# Mutating a minibinder against ribosomal protein bS6

The target is bS6, a protein of the small subunit of the bacterial ribosome. Its binding site spans a β-sheet face carrying M15, W51, Y69 and L98, a loop containing Y58 and F59, and a helix with the basic residues K82, R85 and R89.

Target sequence: MIIERRCRMHKYEAMVIVKPDLSDEDKKILFKQIDDAIVKNGGQITQSGVWAERRKLYFPIKKFMEGIYYLSAFTAPAAAVKEVRSIFRINENILRVLFTRMDN

The starting binder has 78 residues. It lays its first helix across the sheet and pairs its first strand with the target's backbone at F99 and R101.

Starting binder: QDERREALIEAKILLADALERNGIDAVAVEISLAPATPVDEPEPRVEIEPDPDRPDRLTVTVTVRGFTFIFRARRANQ

Folding the sequences together gives this model.
């Protein structure tokens, strides 16, 4: 890697709603996979963690009435978000994902 | 303080649900406004206002826990 060119970086938050019936081990693996996907695609994690372990949903998702809310705050170029979003959408243990841009 | 932050997270939950129910695949941009504190605190509300000139753009207004948040969303692909 001789020359590194940077795209404009933006501040994002991924809110990832995860199936509530995963084991503690599977949850930790999944949360690591979430953050690893962000980093692999050029993101830098600033903070991540479980916001709510079991919180009721306003509407059921795939018949689940509750979900685990994992929040990952990061900086990344916009192209990374598009790629990471597609990765999360095909994961069977992720019920829903929302990316919000937090800067300006 | 913590009340606004918690309300923002609930607003994002409501936003994500509304986008899914309407078949919208979007990246939302948070627009923070001074919270409106209504005299009447009704049930949470989500209003989606499409931009008539830019079909890939919409504004989502979420009122929850006495706060109002405005998000600008853009469809990922039309």
């Amino acid at each position: 890697m001789i020359i590194e060119r940077r795209c404009r970086m933006h501040k994002y938050e991924a809110m990832v709603i995860v199936k509530p019936d995963l084991s503690d081990e599977d949850k930790k693996i999944l949360f690591k996979q979430i953050d690893d996907a962000i980093v692999k695609n050029g993101g830098q994690i600033t903070q991540s963690g479980v916001w709510a372990e079991r919180r009721k949903l306003y509407f059921p998702i795939k018949k689940f009435m509750e979900g685990i809310y994992y929040l990952s705050a990061f900086t990344a170029p916009a192209a990374a978000v598009k790629e990471v979003r597609s990765i999360f959408r095909i994961n069977e243990n992720i019920l829903r994902v929302l990316f919000t841009r937090m800067d300006n | 303080q913590d009340e606004r932050r918690e309300a923002l997270i609930e607003a994002k939950i409501l936003l994500a649900d509304a986008l899914e129910r309407n078949g919208i695949d979007a990246v939302a941009v948070e627009i923070s406004l001074a919270p409106a504190t209504p005299v009447d605190e009704p049930e949470p509300r989500v209003e989606i206002e499409p931009d008539p000139d830019r079909p890939d753009r919409l504004t989502v207004t979420v009122t929850v826990r006495g706060f109002t948040f405005i998000f600008r969303a853009r469809r990922a692909n039309q």

Nothing here rests on binding measurements: every structure and outcome is predicted. Each mutant is built from, and compared with, the best design so far, called the incumbent. Mutations always refer to the binder.

## K12M

The binder's K12 forms a salt bridge with target E13, hydrogen-bonds to T100 and packs against M15. The predicted verdict on K12M is reduced binding.

Methionine touches target M15 and L98, but the polar links disappear and the binder shifts. In this setting, the new packing probably cannot replace what the lysine's charged tip provides.

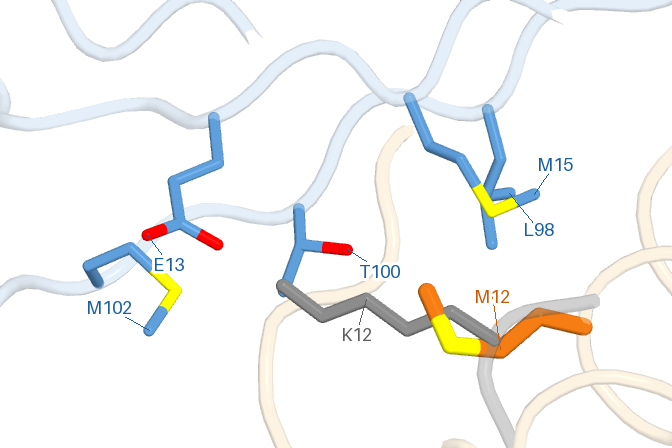
K12M near target E13, M15, L98 and T100, with the old side chain gray, the new one orange and target residues blue. In every panel, a dashed line is a polar contact in that particular model; some don't hold up in repeat predictions, and the text doesn't count them.

## L15V

Binder L15, on the same helix, rests against target L98. With L15V, predicted affinity holds steady.

Valine still reaches L98, so a shorter hydrophobic side chain seems sufficient. With no advantage to the mutant, the incumbent stays.

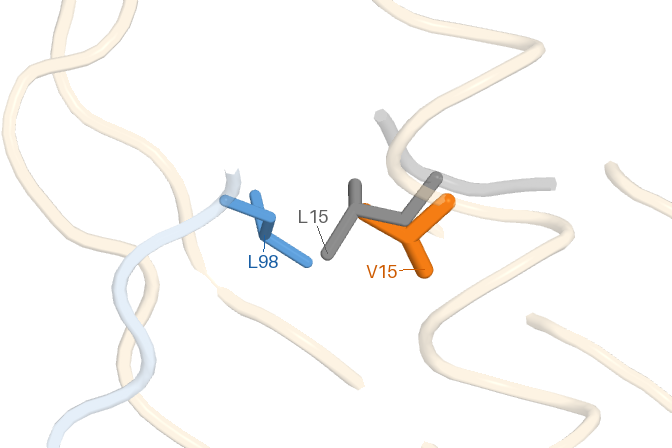
L15V beside target L98.

## A28G

A28, in the binder's first strand, makes backbone hydrogen bonds to target F99 and R101. The A28G mutant is modelled as neither stronger nor weaker.

Glycine makes no consistent contact, while binder V29 and I31 pick up target T100 and M102. Those gains may offset the loss.

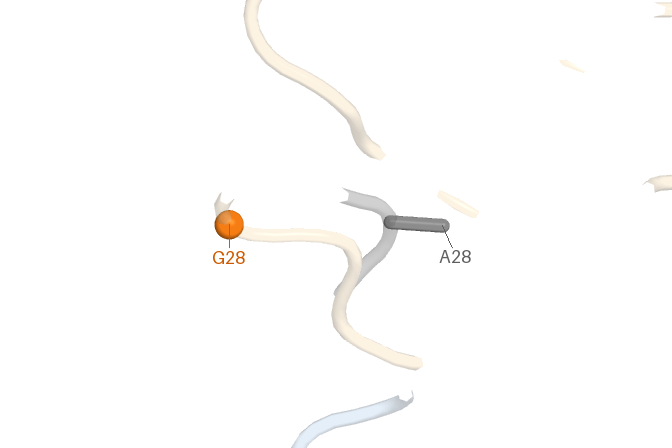
A28G, with the old binder laid onto the new pose.

## K12I

Isoleucine replaces the binder lysine that engages target E13, M15 and T100. The computed verdict is weaker binding.

I12 only packs against T100. Binder R5 takes over the salt bridge to E13, but that apparently does not make up for the lysine's combination of reach, packing and hydrogen bonding.

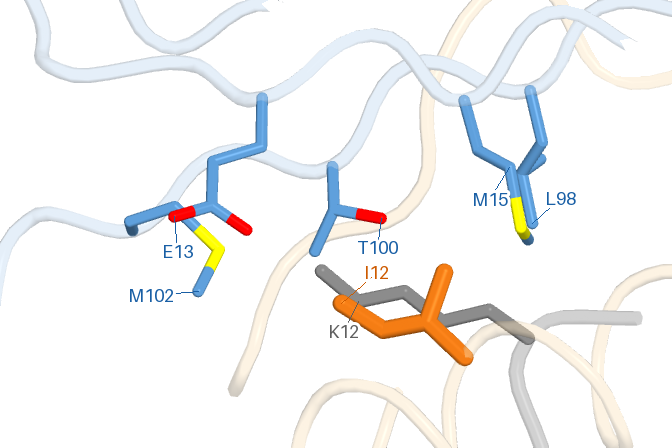
K12I near target E13, M15, L98 and T100.

## A16L

The binder's A16 sits against target R96 and L98. When it becomes leucine, predicted affinity stays about level.

Leucine also reaches target V97, and binder E20 gains a salt bridge to R96, but binder D17 leaves F59. There seems to be room for more bulk, with no net reward.

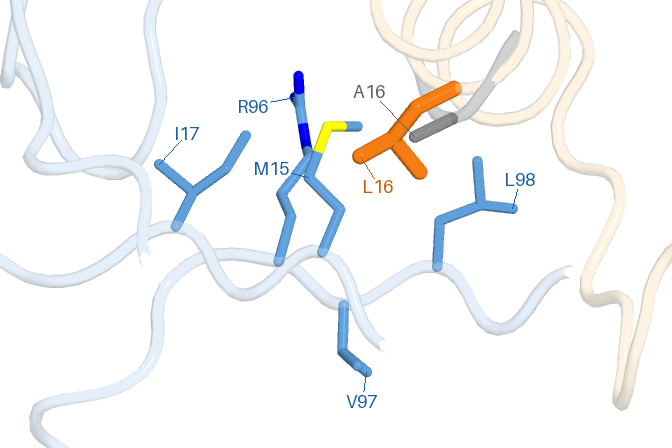
A16L near target R96, V97 and L98.

## K12Y

Here an aromatic ring replaces binder K12, the partner of target E13, M15 and T100. The mutant is predicted to be a far weaker binder.

Tyrosine keeps a hydrogen bond to T100 and touches M15 and L98, but loses the salt bridge. Binder I9, E10 and I13 also lose contacts, suggesting that the rigid ring disturbs how the helix sits.

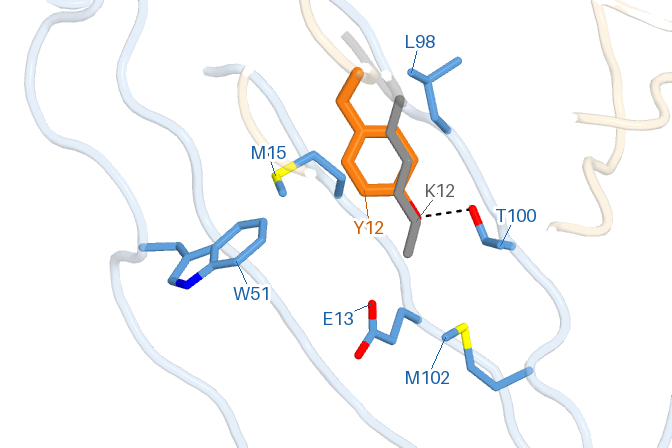
K12Y near target E13, M15, W51, L98 and T100.

## K12R and D17K

This mutant changes both of the binder helix's links to target E13 and R96: the salt bridges from K12 and from D17, which also touches F59. The predicted verdict is sharply reduced binding.

Arginine preserves the E13 bridge but loses M15 and the hydrogen bond to T100. K17 still touches F59, while the R96 bridge passes to binder E20. Putting a positive charge near R96 may be costly, though the two mutations cannot be separated.

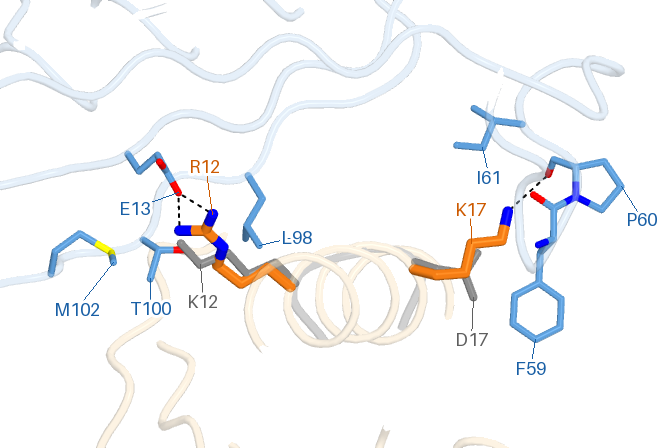
K12R and D17K near target E13, F59, L98 and T100.

## E6R and L14R

On the binder's helix, E6 just grazes target W51, and L14 lies against Y58. With arginine at both, computed affinity is essentially unchanged.

R6 finds no lasting partner. R14 both packs against Y58 and hydrogen-bonds to it, so arginine's long hydrocarbon stem may stand in for leucine.

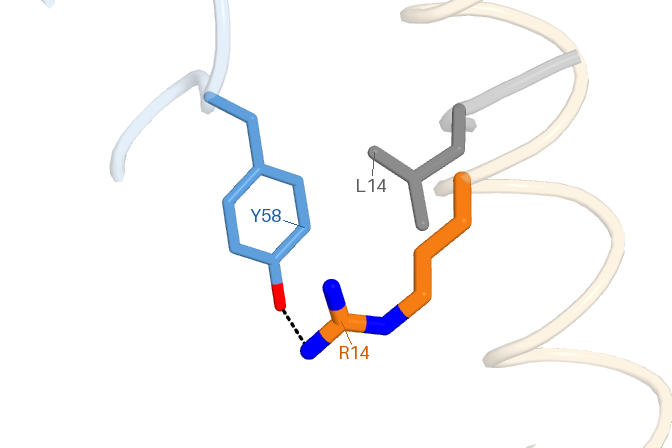
L14R beside target Y58.

## I13W

Binder I13 nestles among target M15, Y58 and Y69. The tryptophan mutant comes out as the weaker binder in the prediction.

W13 reaches target I17, L57, F59 and I61 and hydrogen-bonds to Y69. Farther along the helix, however, binder A16 and E20 lose their packing on R96, and D17 leaves F59. The large ring probably gains its contacts at its neighbours' expense.

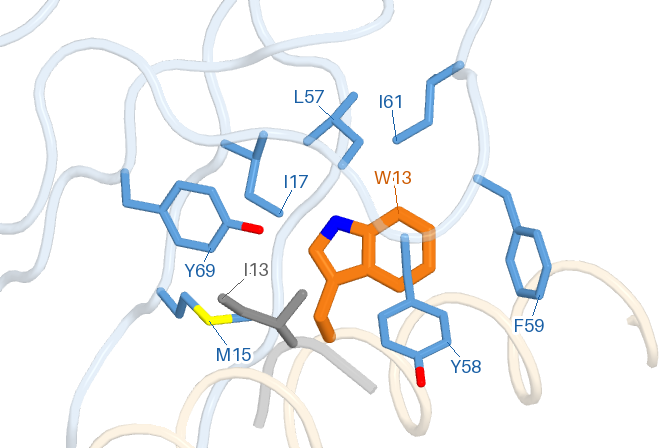
I13W among target M15, I17, L57, Y58, F59, I61 and Y69.

## N77W

N77, in the binder's tail, has no regular contact with the target. The modelled verdict on N77W is unchanged binding.

Tryptophan finds no stable partner either, which likely explains why its large surface adds nothing.

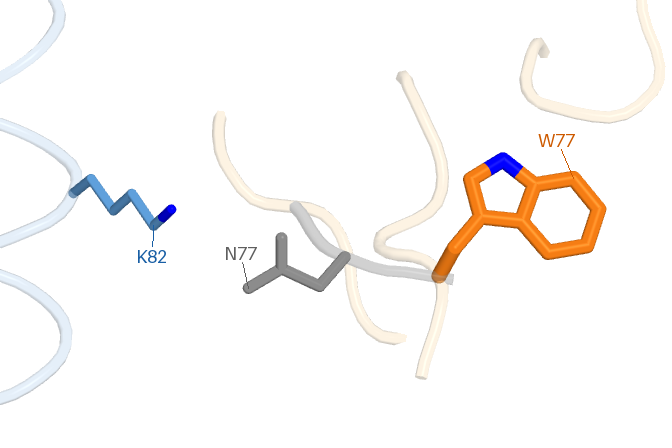
N77W near target K82.

## L15A

This mutation trims the binder leucine that meets target L98 down to alanine. Predicted affinity falls.

Alanine no longer holds on to L98, and the binder also loses the hydrogen bond from K12 to target T100. Since valine is tolerated, position 15 appears to need enough hydrocarbon to reach L98.

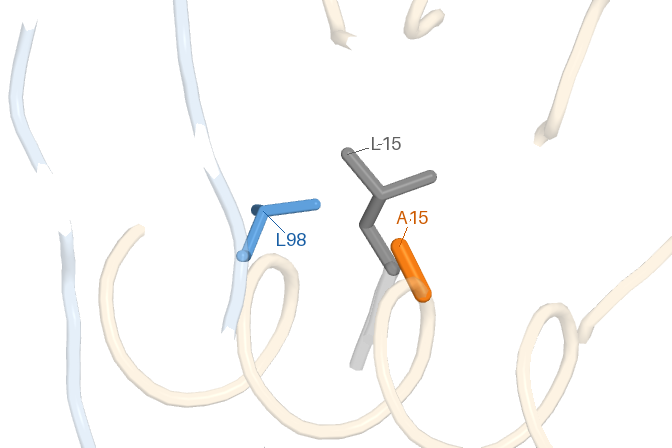
L15A beside target L98.

## A76I

A76, in the binder's tail, only brushes target R85. The A76I mutant is expected to bind more weakly than the incumbent.

Isoleucine packs against target K82 and R85. These added contacts do not explain the decline.

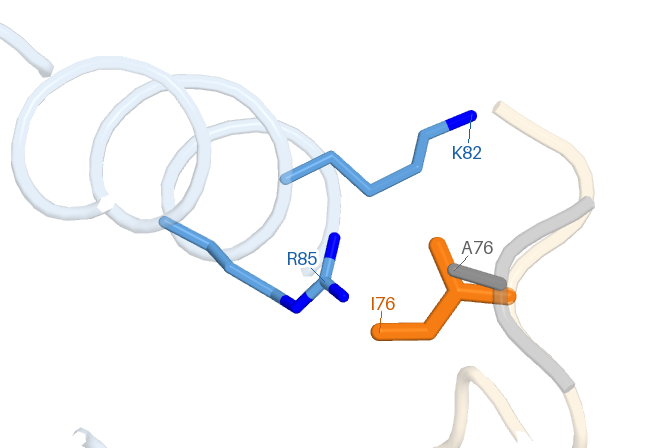
A76I beside target K82 and R85.

## K12N and R21E

Binder K12 engages target E13, M15 and T100, while binder R21 leans on F59. For this pair, the predicted verdict is a large loss of binding.

The short asparagine touches only L98, and glutamate hardly reaches F59. Both positions give up contacts, so either or both could be responsible.

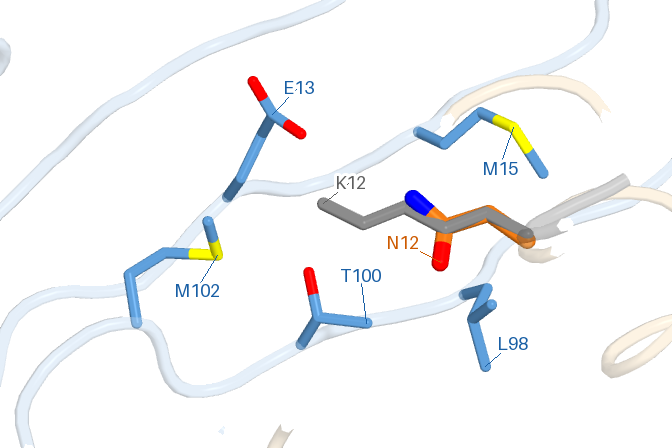
K12N near target E13, M15, L98 and T100.

## A28V

Binder A28 meets target F99 and R101 through its backbone alone. With valine in its place, predicted affinity rises.

V28 keeps the strand pairing and adds packing against target L98 and T100. The binder shifts: L14 gains target F59, while E10 loses its polar links to R55 and Y58. Valine suits β-strands and probably helps by covering surface that alanine leaves open. This mutant becomes the incumbent.

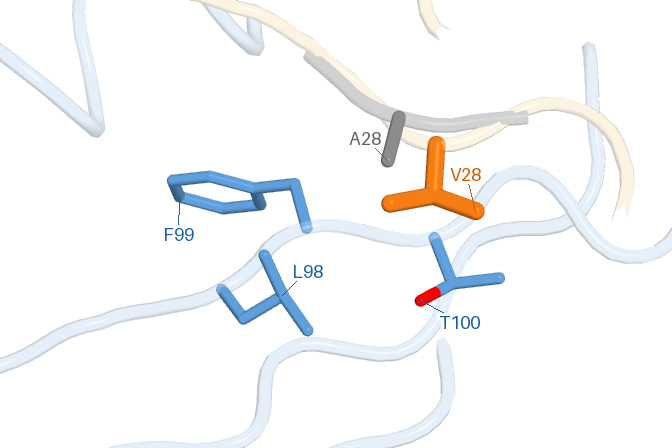
A28V beside target L98, F99 and T100.

## K12M and I13A

In the new incumbent, binder K12 packs against target M15 and L98, without its former polar links. Binder I13 touches target I17 and Y69. The double mutant is predicted to be the stronger binder.

M12 keeps M15 and L98 and adds W51. A13 retains Y69, which binder I9 now reaches too. Methionine may fare differently this time because the lysine has no salt bridge left to lose, and alanine may let the helix settle. Neither mutation is tested alone in this background, so they share the credit. Both are carried forward.

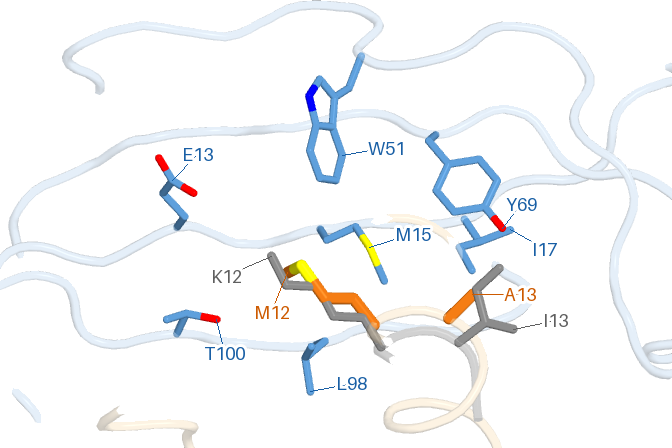
K12M and I13A near target M15, I17, W51, Y69 and L98.

## E30S and A76V

Neither E30, in the binder's first strand, nor A76, in its tail, holds a consistent target contact in the incumbent. The computed verdict on changing both is no real difference in binding.

S30 remains unengaged and V76 touches target K82. As with isoleucine, contact from position 76 comes with no evident benefit, and the incumbent stays.

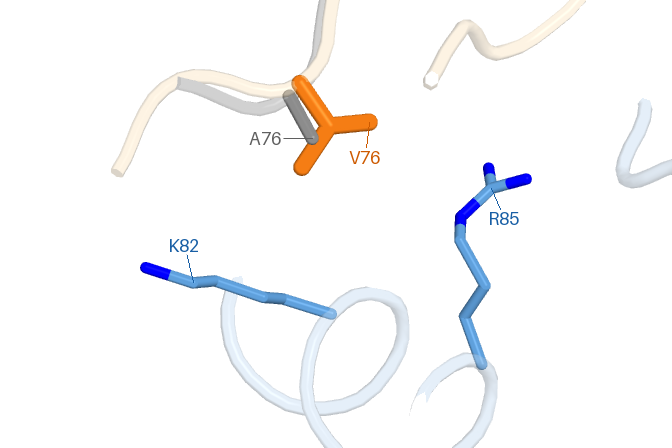
A76V near target K82 and R85.

## The resulting design

The best design combines A28V, K12M and I13A. It is predicted to bind far better than the start, and its interface is modelled with confidence.

Final binder: QDERREALIEAMALLADALERNGIDAVVVEISLAPATPVDEPEPRVEIEPDPDRPDRLTVTVTVRGFTFIFRARRANQ

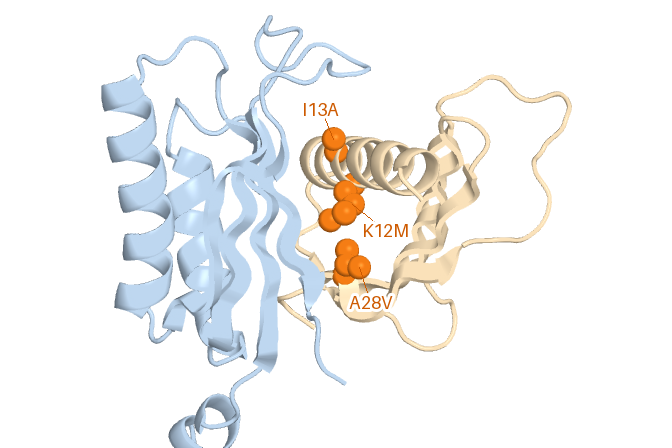
The final complex, with the target pale blue, the binder pale orange and the changed side chains as orange spheres.

## What bS6 wants from a binder

The predictions favor a strand paired with target F99 and R101, with valine at binder position 28 to cover L98 and T100. Beside it, they favor a helix with moderate hydrophobic side chains: isoleucine at 9 for target W51 and Y69, leucine or valine at 15 for L98, and a long side chain at 14 for Y58.

Position 12 depends on its setting. Lysine is preferred while it links to target E13 and T100. Once V28 is present, methionine at 12 together with alanine at 13 is predicted to do better.

Around this core, the final model pairs acidic binder residues with target arginines: E6 with R55, D17 with R96, and E20 and D25 with R89. None of these is tested on its own.

The predictions argue against large rings at 12 or 13, alanine at 15, and removing the lysine's polar links without compensation. Hydrophobic bulk in the tail at 76 or 77 brings no predicted gain.